# A minibinder against the Siculibacillus lacustris host attachment protein

The binder covers a surface of the Siculibacillus lacustris host attachment protein made mostly of loops. One loop presents two methionines among glycine, proline and polar residues, and a neighbouring helix adds a glutamate.

Target sequence: MKIANGTWILVGDGRKALFLRNDGMPEMPNLHCIAMREQTNPATRDQGRDAPGRVAVAAGARRASVEPTDLHDLAERRFAHRLAADLNAAAHDGRYDHLIVVAPPRMLATLRDELSCEAKACLCAEIDKDLTRHTLADIETILMAAG

Starting sequence of the 71-residue minibinder: SNLSKRKFKLSKKQLDRMLKKAEEFLKKFLKKKVSEKRKKKAKKQFEKIKKAVDKNDVLFGDFEEFFELIQ

Folding the sequences together gives this model.
């Protein structure tokens, strides 16, 4: 696909996201990384609850050693919520006119539900892939081939 | 507020990479069944871009004109 100059591209998964901008031509994109986000570690907050009283939390910790899929999904949804907030604020501030989102299906669904009307009006493509481990040059090639 | 008159906010290295890619587009175009007049115009515009990159004076419109010529 052709990517207009100034288009923002969010490339994310449940743990990491890159905010990219095309600083090149639509036919020859040149992606610049504006920002990177990583998932906040909730285990840091749980350690604060362990400190008072020095009770044998080991029994509770053993039960919590099997992190259920629902807690993992919740953390990913919270991360996607924060990403949507960033995209919504930037859209409101006029930081982009065109948006592409590249992420796994669950993150796309959450973003779709939480993007503002302003951000959705800018959304021109959704790509169901996890490209967070690719170089910017590889992402350019993949995006150009997707259209 | 025409984007075509705006300079790129890219380093010399990034502009050289774009120039190399533009040359690949030109090579493919020169193999097509098009008039020699169009081929000559495309080559001339590419040389204009090359000089403009060397002078750090390349505009979006310079590349836009090139892509219009070779489409």
């Amino acid at each position: 696909m052709k990517i207009a100059n100034g288009t923002w591209i969010l490339v994310g998964d449940g743990r990491k996201a890159l905010f990219l901008r095309n600083d090149g031509m639509p036919e020859m994109p040149n992606l610049h990384c504006i920002a990177m986000r990583e998932q906040t570690n909730p285990a840091t907050r749980d350690q604060g609850r362990d400190a008072p009283g020095r009770v044998a939390v080991a029994a509770g910790a053993r039960r919590a050693s099997v992190e259920p899929t629902d807690l993992h999904d919740l953390a990913e949804r919270r991360f996607a919520h924060r990403l949507a907030a960033d995209l919504n604020a930037a859209a409101h501030d006029g930081r982009y006119d065109h948006l592409i989102v590249v992420a796994p299906p669950r993150m796309l669904a959450t973003l779709r539900d939480e993007l503002s009307c302003e951000a959705k009006a800018c959304l021109c493509a959704e790509i169901d892939k996890d490209l967070t481990r690719h170089t910017l040059a590889d992402i350019e090639t993949i995006l150009m081939a997707a259209g | 507020s025409n984007l075509s008159k705006r300079k790129f906010k890219l380093s010399k290295k990034q502009l050289d990479r774009m120039l190399k890619k533009a040359e690949e587009f030109l090579k493919k175009f020169l193999k097509k069944k098009v008039s020699e007049k169009r081929k000559k115009k495309a080559k001339k515009q590419f040389e204009k871009i090359k000089k403009a990159v060397d002078k750090n004076d390349v505009l979006f419109g310079d590349f836009e004109e090139f892509f219009e010529l070779i489409q």

The target loop runs from D23 to N30, with N5 and E140 also within the binder's reach. The starting binder meets this surface with F8 and L10 from a loop, R17, M18, K21, A22 and F25 from helix 1, and F60, F63 and F67 from helix 3.

Every structure and outcome here comes from computation, and none from an assay. Each variant makes one replacement in the incumbent, the best design so far.

## 1. F67K

As long as F67K is included, the binder is predicted to underperform the incumbent, here the starting design. Binder F67 lies against target E27 and M28, whereas the lysine variant cannot be placed reliably. Lysine could in principle pair with E27, but that probably does not make up for losing a ring beside the methionine. F67 stays.

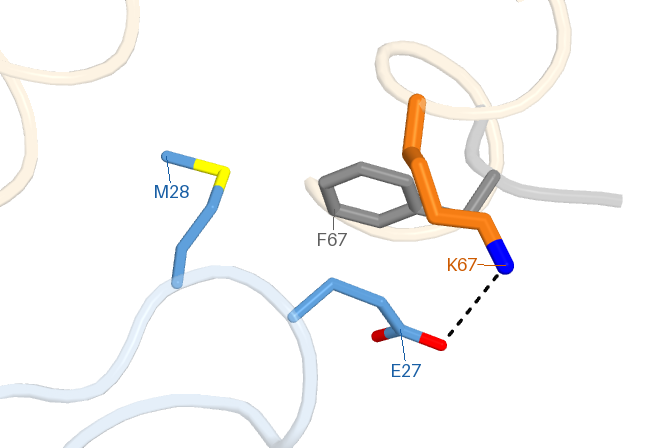
F67K is shown with the old side chain in gray, the new one in orange, and target E27 and M28 in blue. Throughout, dashed lines are the polar contacts of just the one model drawn; the description keeps to bonds found in a majority of the models.

## 2. F60W

In predicted binding, the F60W variant is impaired. Binder F60, on helix 3, rests against target N5 and M25. Tryptophan keeps the aromatic character but adds a fused ring, which may be too bulky for this spot. The variant's bound arrangement is too uncertain to confirm that, and the starting design remains the incumbent.

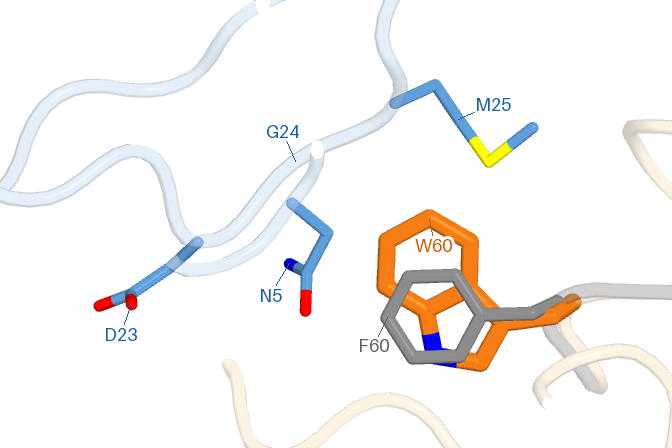
F60W is shown with target N5, D23, G24 and M25.

## 3. Q14D

Here Q14D raises predicted binding by a large margin. Binder Q14, on helix 1, only grazes target N30. Aspartate settles against N30 and forms a hydrogen bond to H32, on a target strand just beyond the loop. The shorter, less flexible side chain appears to hold an acceptor where the histidine can use it. Q14D is carried forward.

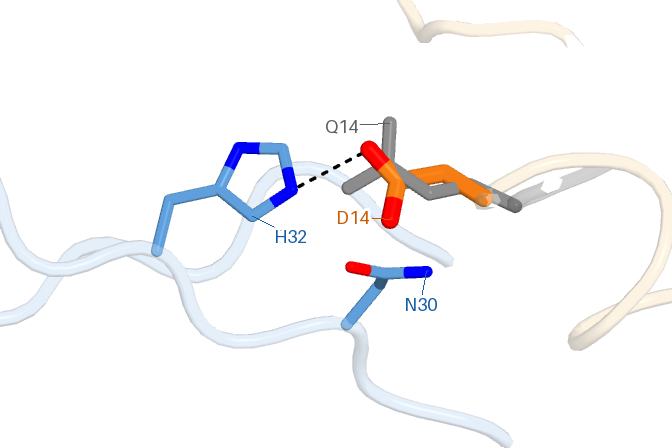
Q14D appears beside target N30 and H32.

## 4. F60K

In silico, the F60K variant's affinity declines sharply relative to the incumbent. The replacement removes the binder ring that covers target N5 and M25, and no dependable bound arrangement emerges. A flexible, charged side chain is probably a poor substitute for a flat, nonpolar face against methionine. The replacement is dropped.

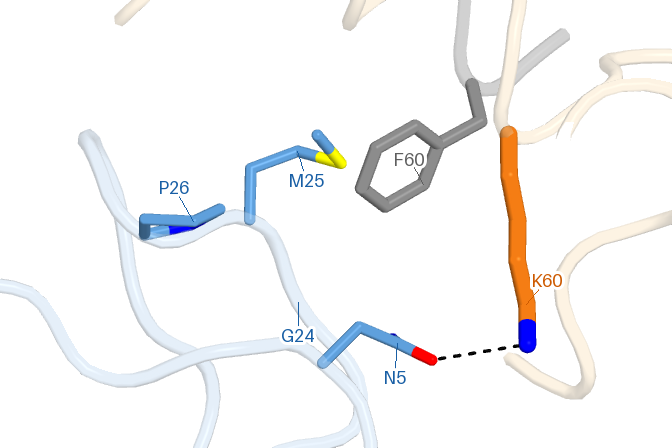
F60K is drawn with target N5, G24, M25 and P26.

## 5. F60Y

With F60Y, the modelled association of this binder with the target seems to improve. Tyrosine lies against target N5 and M25, just as phenylalanine does. Its hydroxyl may suit the partly polar surroundings, although no new hydrogen bond appears to explain the gain. Taken with tryptophan and lysine, this suggests a preference for a single aromatic ring. The incumbent is now Q14D/F60Y.

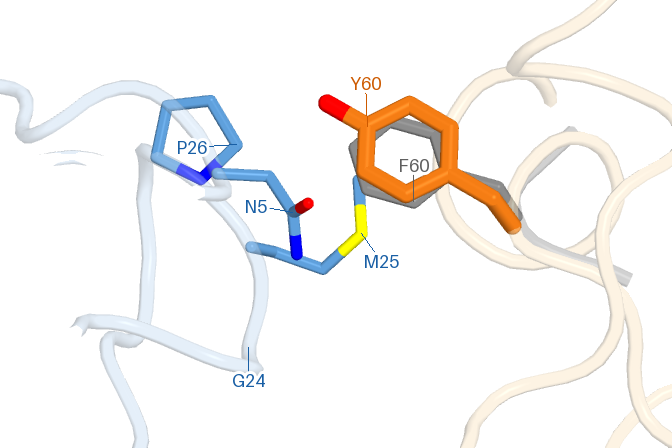
F60Y is shown near target N5, G24, M25 and P26.

## 6. R17Y

Set against the incumbent, R17Y is predicted to be worse. Binder R17 hydrogen-bonds to target N30 and forms a salt bridge with target E140, linking the loop and the helix. Tyrosine does neither and only skims target A137 and E140, while binder D14 also stops resting against N30. The position probably needs arginine's charge and hydrogen-bond donors, and R17 stays.

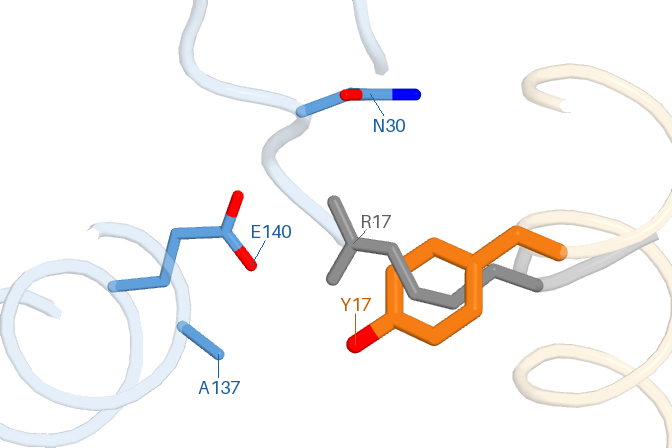
R17Y appears with target N30, A137 and E140.

## 7. M18I

As long as M18I is included, the binder is expected to fall far short of the incumbent. Binder M18 fits against target G24 and M28, while the isoleucine variant has no trustworthy placement. Both residues are hydrophobic, so shape is the likely issue: isoleucine is shorter and branches near the backbone, whereas methionine can bend along the loop. M18 is retained.

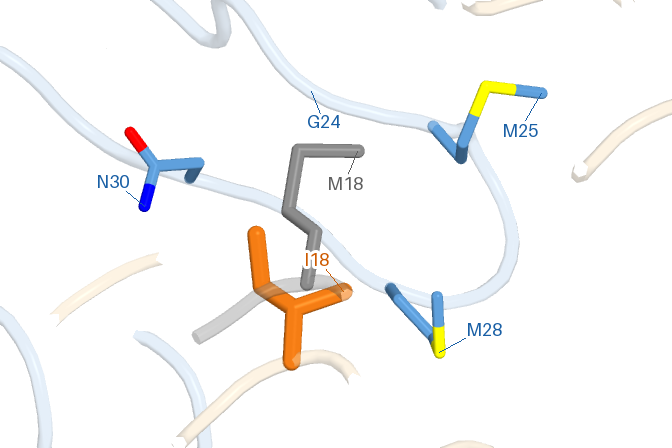
M18I is drawn beside target G24, M25, M28 and N30.

## 8. R17W

Binding-wise, the R17W variant is predicted to be impaired. Tryptophan leans on target N30 but gives up arginine's hydrogen bond there and its salt bridge to target E140. Binder K21 loses its own bridge to E140 too, although binder L3 gains contact with target N5. As with tyrosine, aromatic surface seems unable to replace the polar interactions. The incumbent stands.

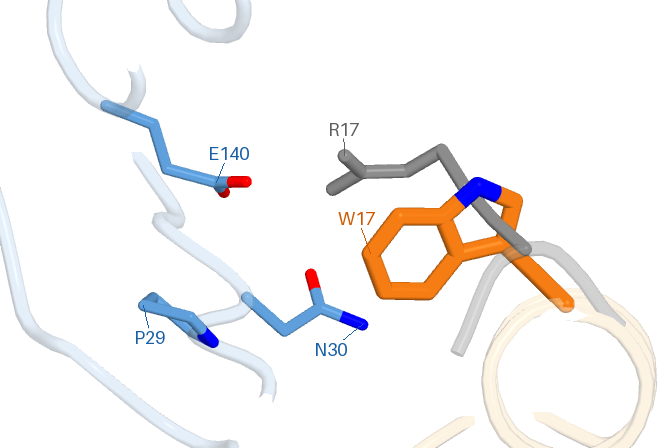
R17W is shown with target P29, N30 and E140.

## 9. F8W

Here F8W lowers predicted binding. F8, in a binder loop, covers target G24 and M25, and tryptophan covers the same residues, so the contacts do not explain the decline. The larger ring may fit less comfortably against the backbone at the glycine. F8 is kept.

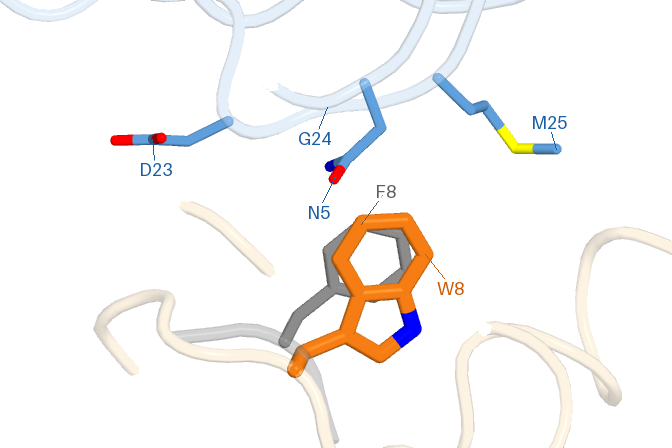
F8W appears alongside target N5, D23, G24 and M25.

## 10. R6L

The R6L variant's computed affinity is on par with the incumbent's. Binder R6 is a loop residue with no consistent target contact. Leucine brushes target N5, and binder Y60 picks up contact with target P26, without a net benefit. Position 6 seems peripheral, and the replacement is not carried forward.

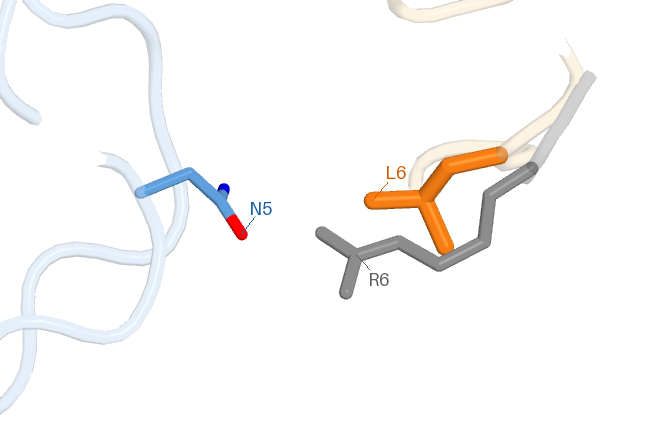
R6L is drawn with target N5.

## 11. F63M

With F63M, the predicted association seems to deteriorate severely. Binder F63, on helix 3, sits against target M25 and M28, and methionine reaches both as well. Elsewhere, binder M18 loses target G24 while binder L10 gains target N30. A rigid ring may support the target's methionines, and the seating of the surrounding loop, better than a flexible chain does. The variant is set aside.

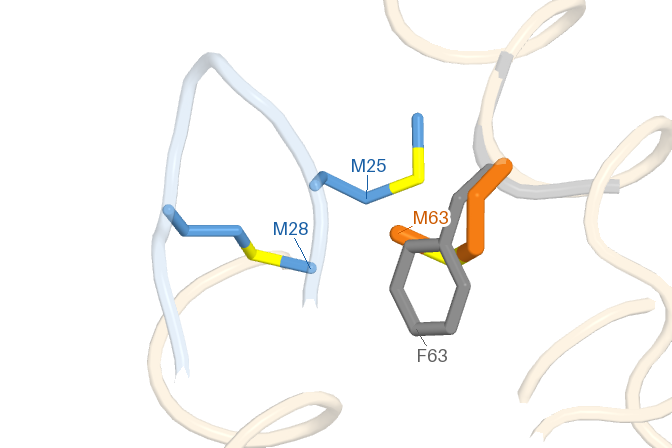
F63M is shown against target M25 and M28.

## 12. D14T

Compared with the incumbent, D14T is computed to be far worse. Threonine lacks aspartate's hydrogen bond to target H32 and makes only glancing contact with target N30. The loss spreads along the loop: binder F8 and M18 both come away from target G24, and binder L10 from target D23. Aspartate may therefore help seat this whole side of the interface, and it stays.

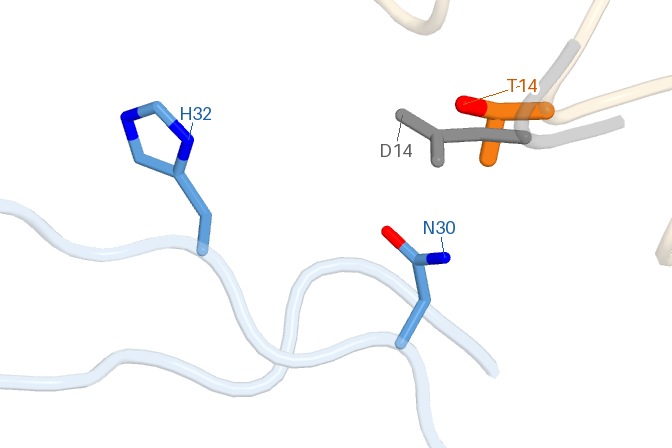
D14T appears next to target N30 and H32.

## 13. D14S

As long as D14S is included, the binder is predicted to underperform the incumbent. Serine also forfeits the hydrogen bond to target H32 and scarcely reaches target N30, but without threonine's wider losses. A short, neutral hydroxyl side chain apparently cannot stand in for the carboxylate, and threonine's branching within a helix may account for its larger penalty. D14 remains.

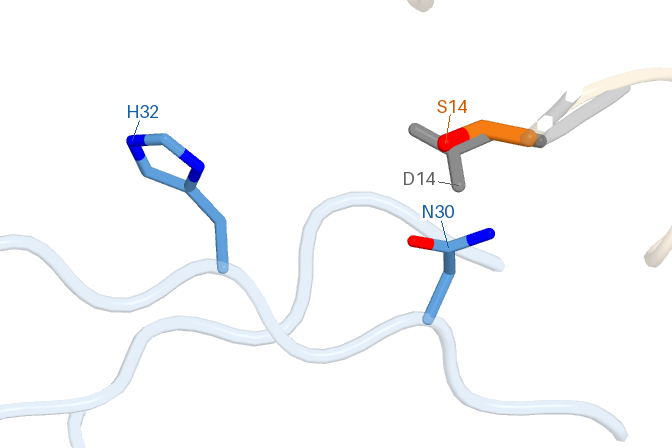
D14S is drawn with target N30 and H32.

## 14. A22I

In modelled binding, the A22I variant is impaired. Binder A22, on helix 1, touches target M28. Isoleucine keeps that contact, but binder M18, a helical turn away, loses target G24. The added bulk plausibly nudges the helix off the loop, where alanine allows a close approach. A22 is kept.

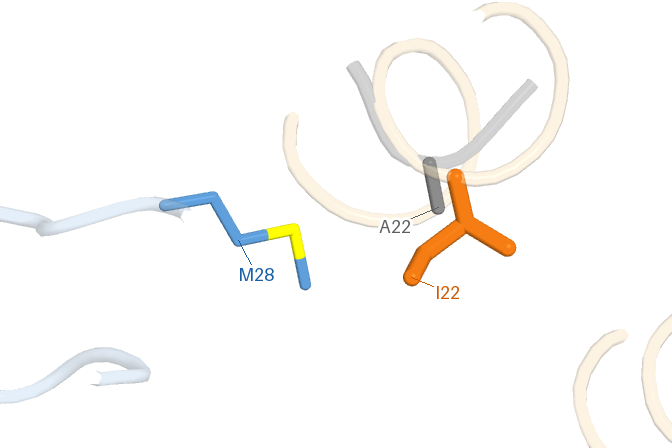
A22I is shown beside target M28.

## 15. E64L

Here E64L greatly lowers predicted binding. Binder E64, on helix 3, has only marginal contact with target M25, and the same is true of leucine. The contacts do not account for so large an effect. Glutamate may matter through its charge or through the binder's own fold, but both ideas are conjecture. E64 stays.

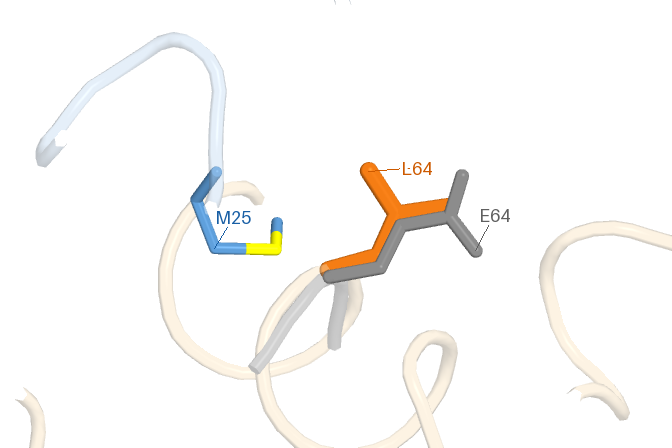
E64L appears with target M25.

## 16. L3Q

In silico, the L3Q variant's affinity is level with the incumbent's. L3, in the loop near the binder's amino terminus, lightly touches target N5, and glutamine forms a hydrogen bond with it. Such a bond on a potentially mobile segment may gain little over bonding to water. The incumbent keeps L3.

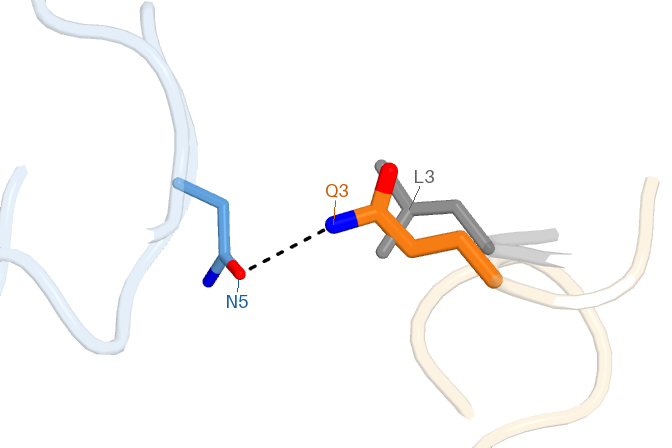
L3Q is drawn near target N5.

## 17. F63Y

With F63Y, the computed association seems to improve. Tyrosine preserves the ring's contacts with target M25 and M28, while binder L10 loses contact with target D23. No new interaction explains the gain, though the contrast with methionine supports an aromatic preference here. The replacement is carried forward, making the incumbent Q14D/F60Y/F63Y.

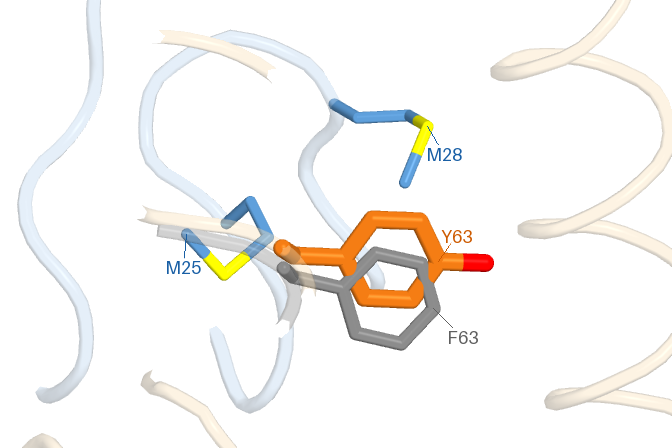
F63Y is shown with target M25 and M28.

## 18. F25L

Relative to the incumbent, F25L is predicted to be much worse. Binder F25, on helix 1, meets target M28 in the starting design but lies against target E27 in the incumbent. Leucine holds no lasting target contact, and the return of binder L10 to target D23 does not compensate. The ring's reach and breadth probably matter, and F25 is retained.

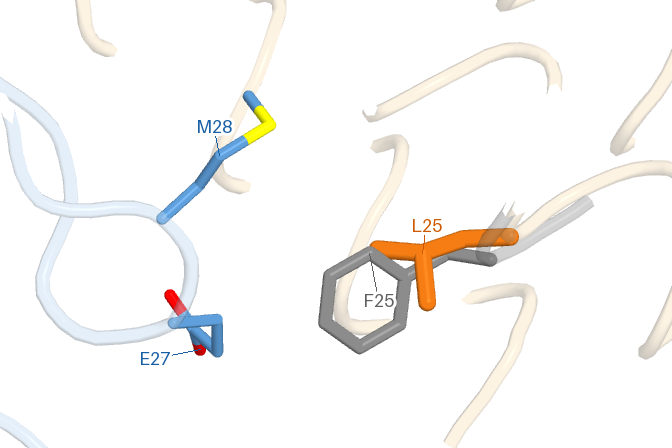
F25L appears beside target E27 and M28.

## 19. E68A

With E68A included, the binder is expected to track the incumbent closely. Neither glutamate nor alanine at this helix 3 position engages the target consistently, and both suit a helix, which probably explains the tolerance. The replacement is not carried forward.

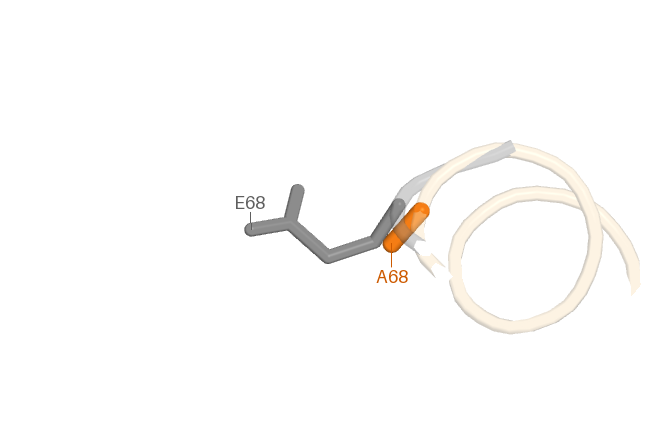
E68A is shown with no target residue close enough to draw.

## The final design

The best design overall is Q14D/F60Y/F63Y. It is predicted to bind far better than the starting design, and its interface is modelled with confidence.

Final sequence: SNLSKRKFKLSKKDLDRMLKKAEEFLKKFLKKKVSEKRKKKAKKQFEKIKKAVDKNDVLYGDYEEFFELIQ

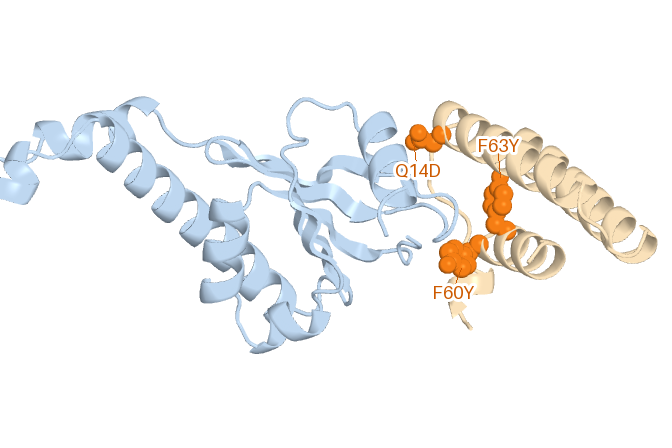
The whole final complex is shown with the target in pale blue, the binder in pale orange and the Q14D/F60Y/F63Y side chains as orange spheres.

## What this target wants from a binder

The predictions favor a close, largely aromatic fit around target G24, M25, E27 and M28. Tyrosine is the best residue tried at binder position 60, against target N5 and M25, and at position 63, against both methionines. Phenylalanine is favored at binder positions 8, 25 and 67, methionine at 18 and a small alanine at 22, though each is compared with only one alternative.

Beside that patch, the predictions favor specific polar partners. Binder D14 supplies a carboxylate for target H32 while resting against target N30. Binder R17 links target N30 and E140, and binder K21, which is never varied, also pairs with E140 while lying along target M28.

The modelled results argue against tryptophan at binder positions 8 and 60, lysine at 60 and 67, isoleucine at 18 and 22, aromatics at 17, serine or threonine at 14, and removing the ring at 25 or 63. They also favor keeping binder E64, despite its faint contact. Binder positions 3, 6 and 68 tolerate the replacements tried, with no predicted gain even where a new contact forms.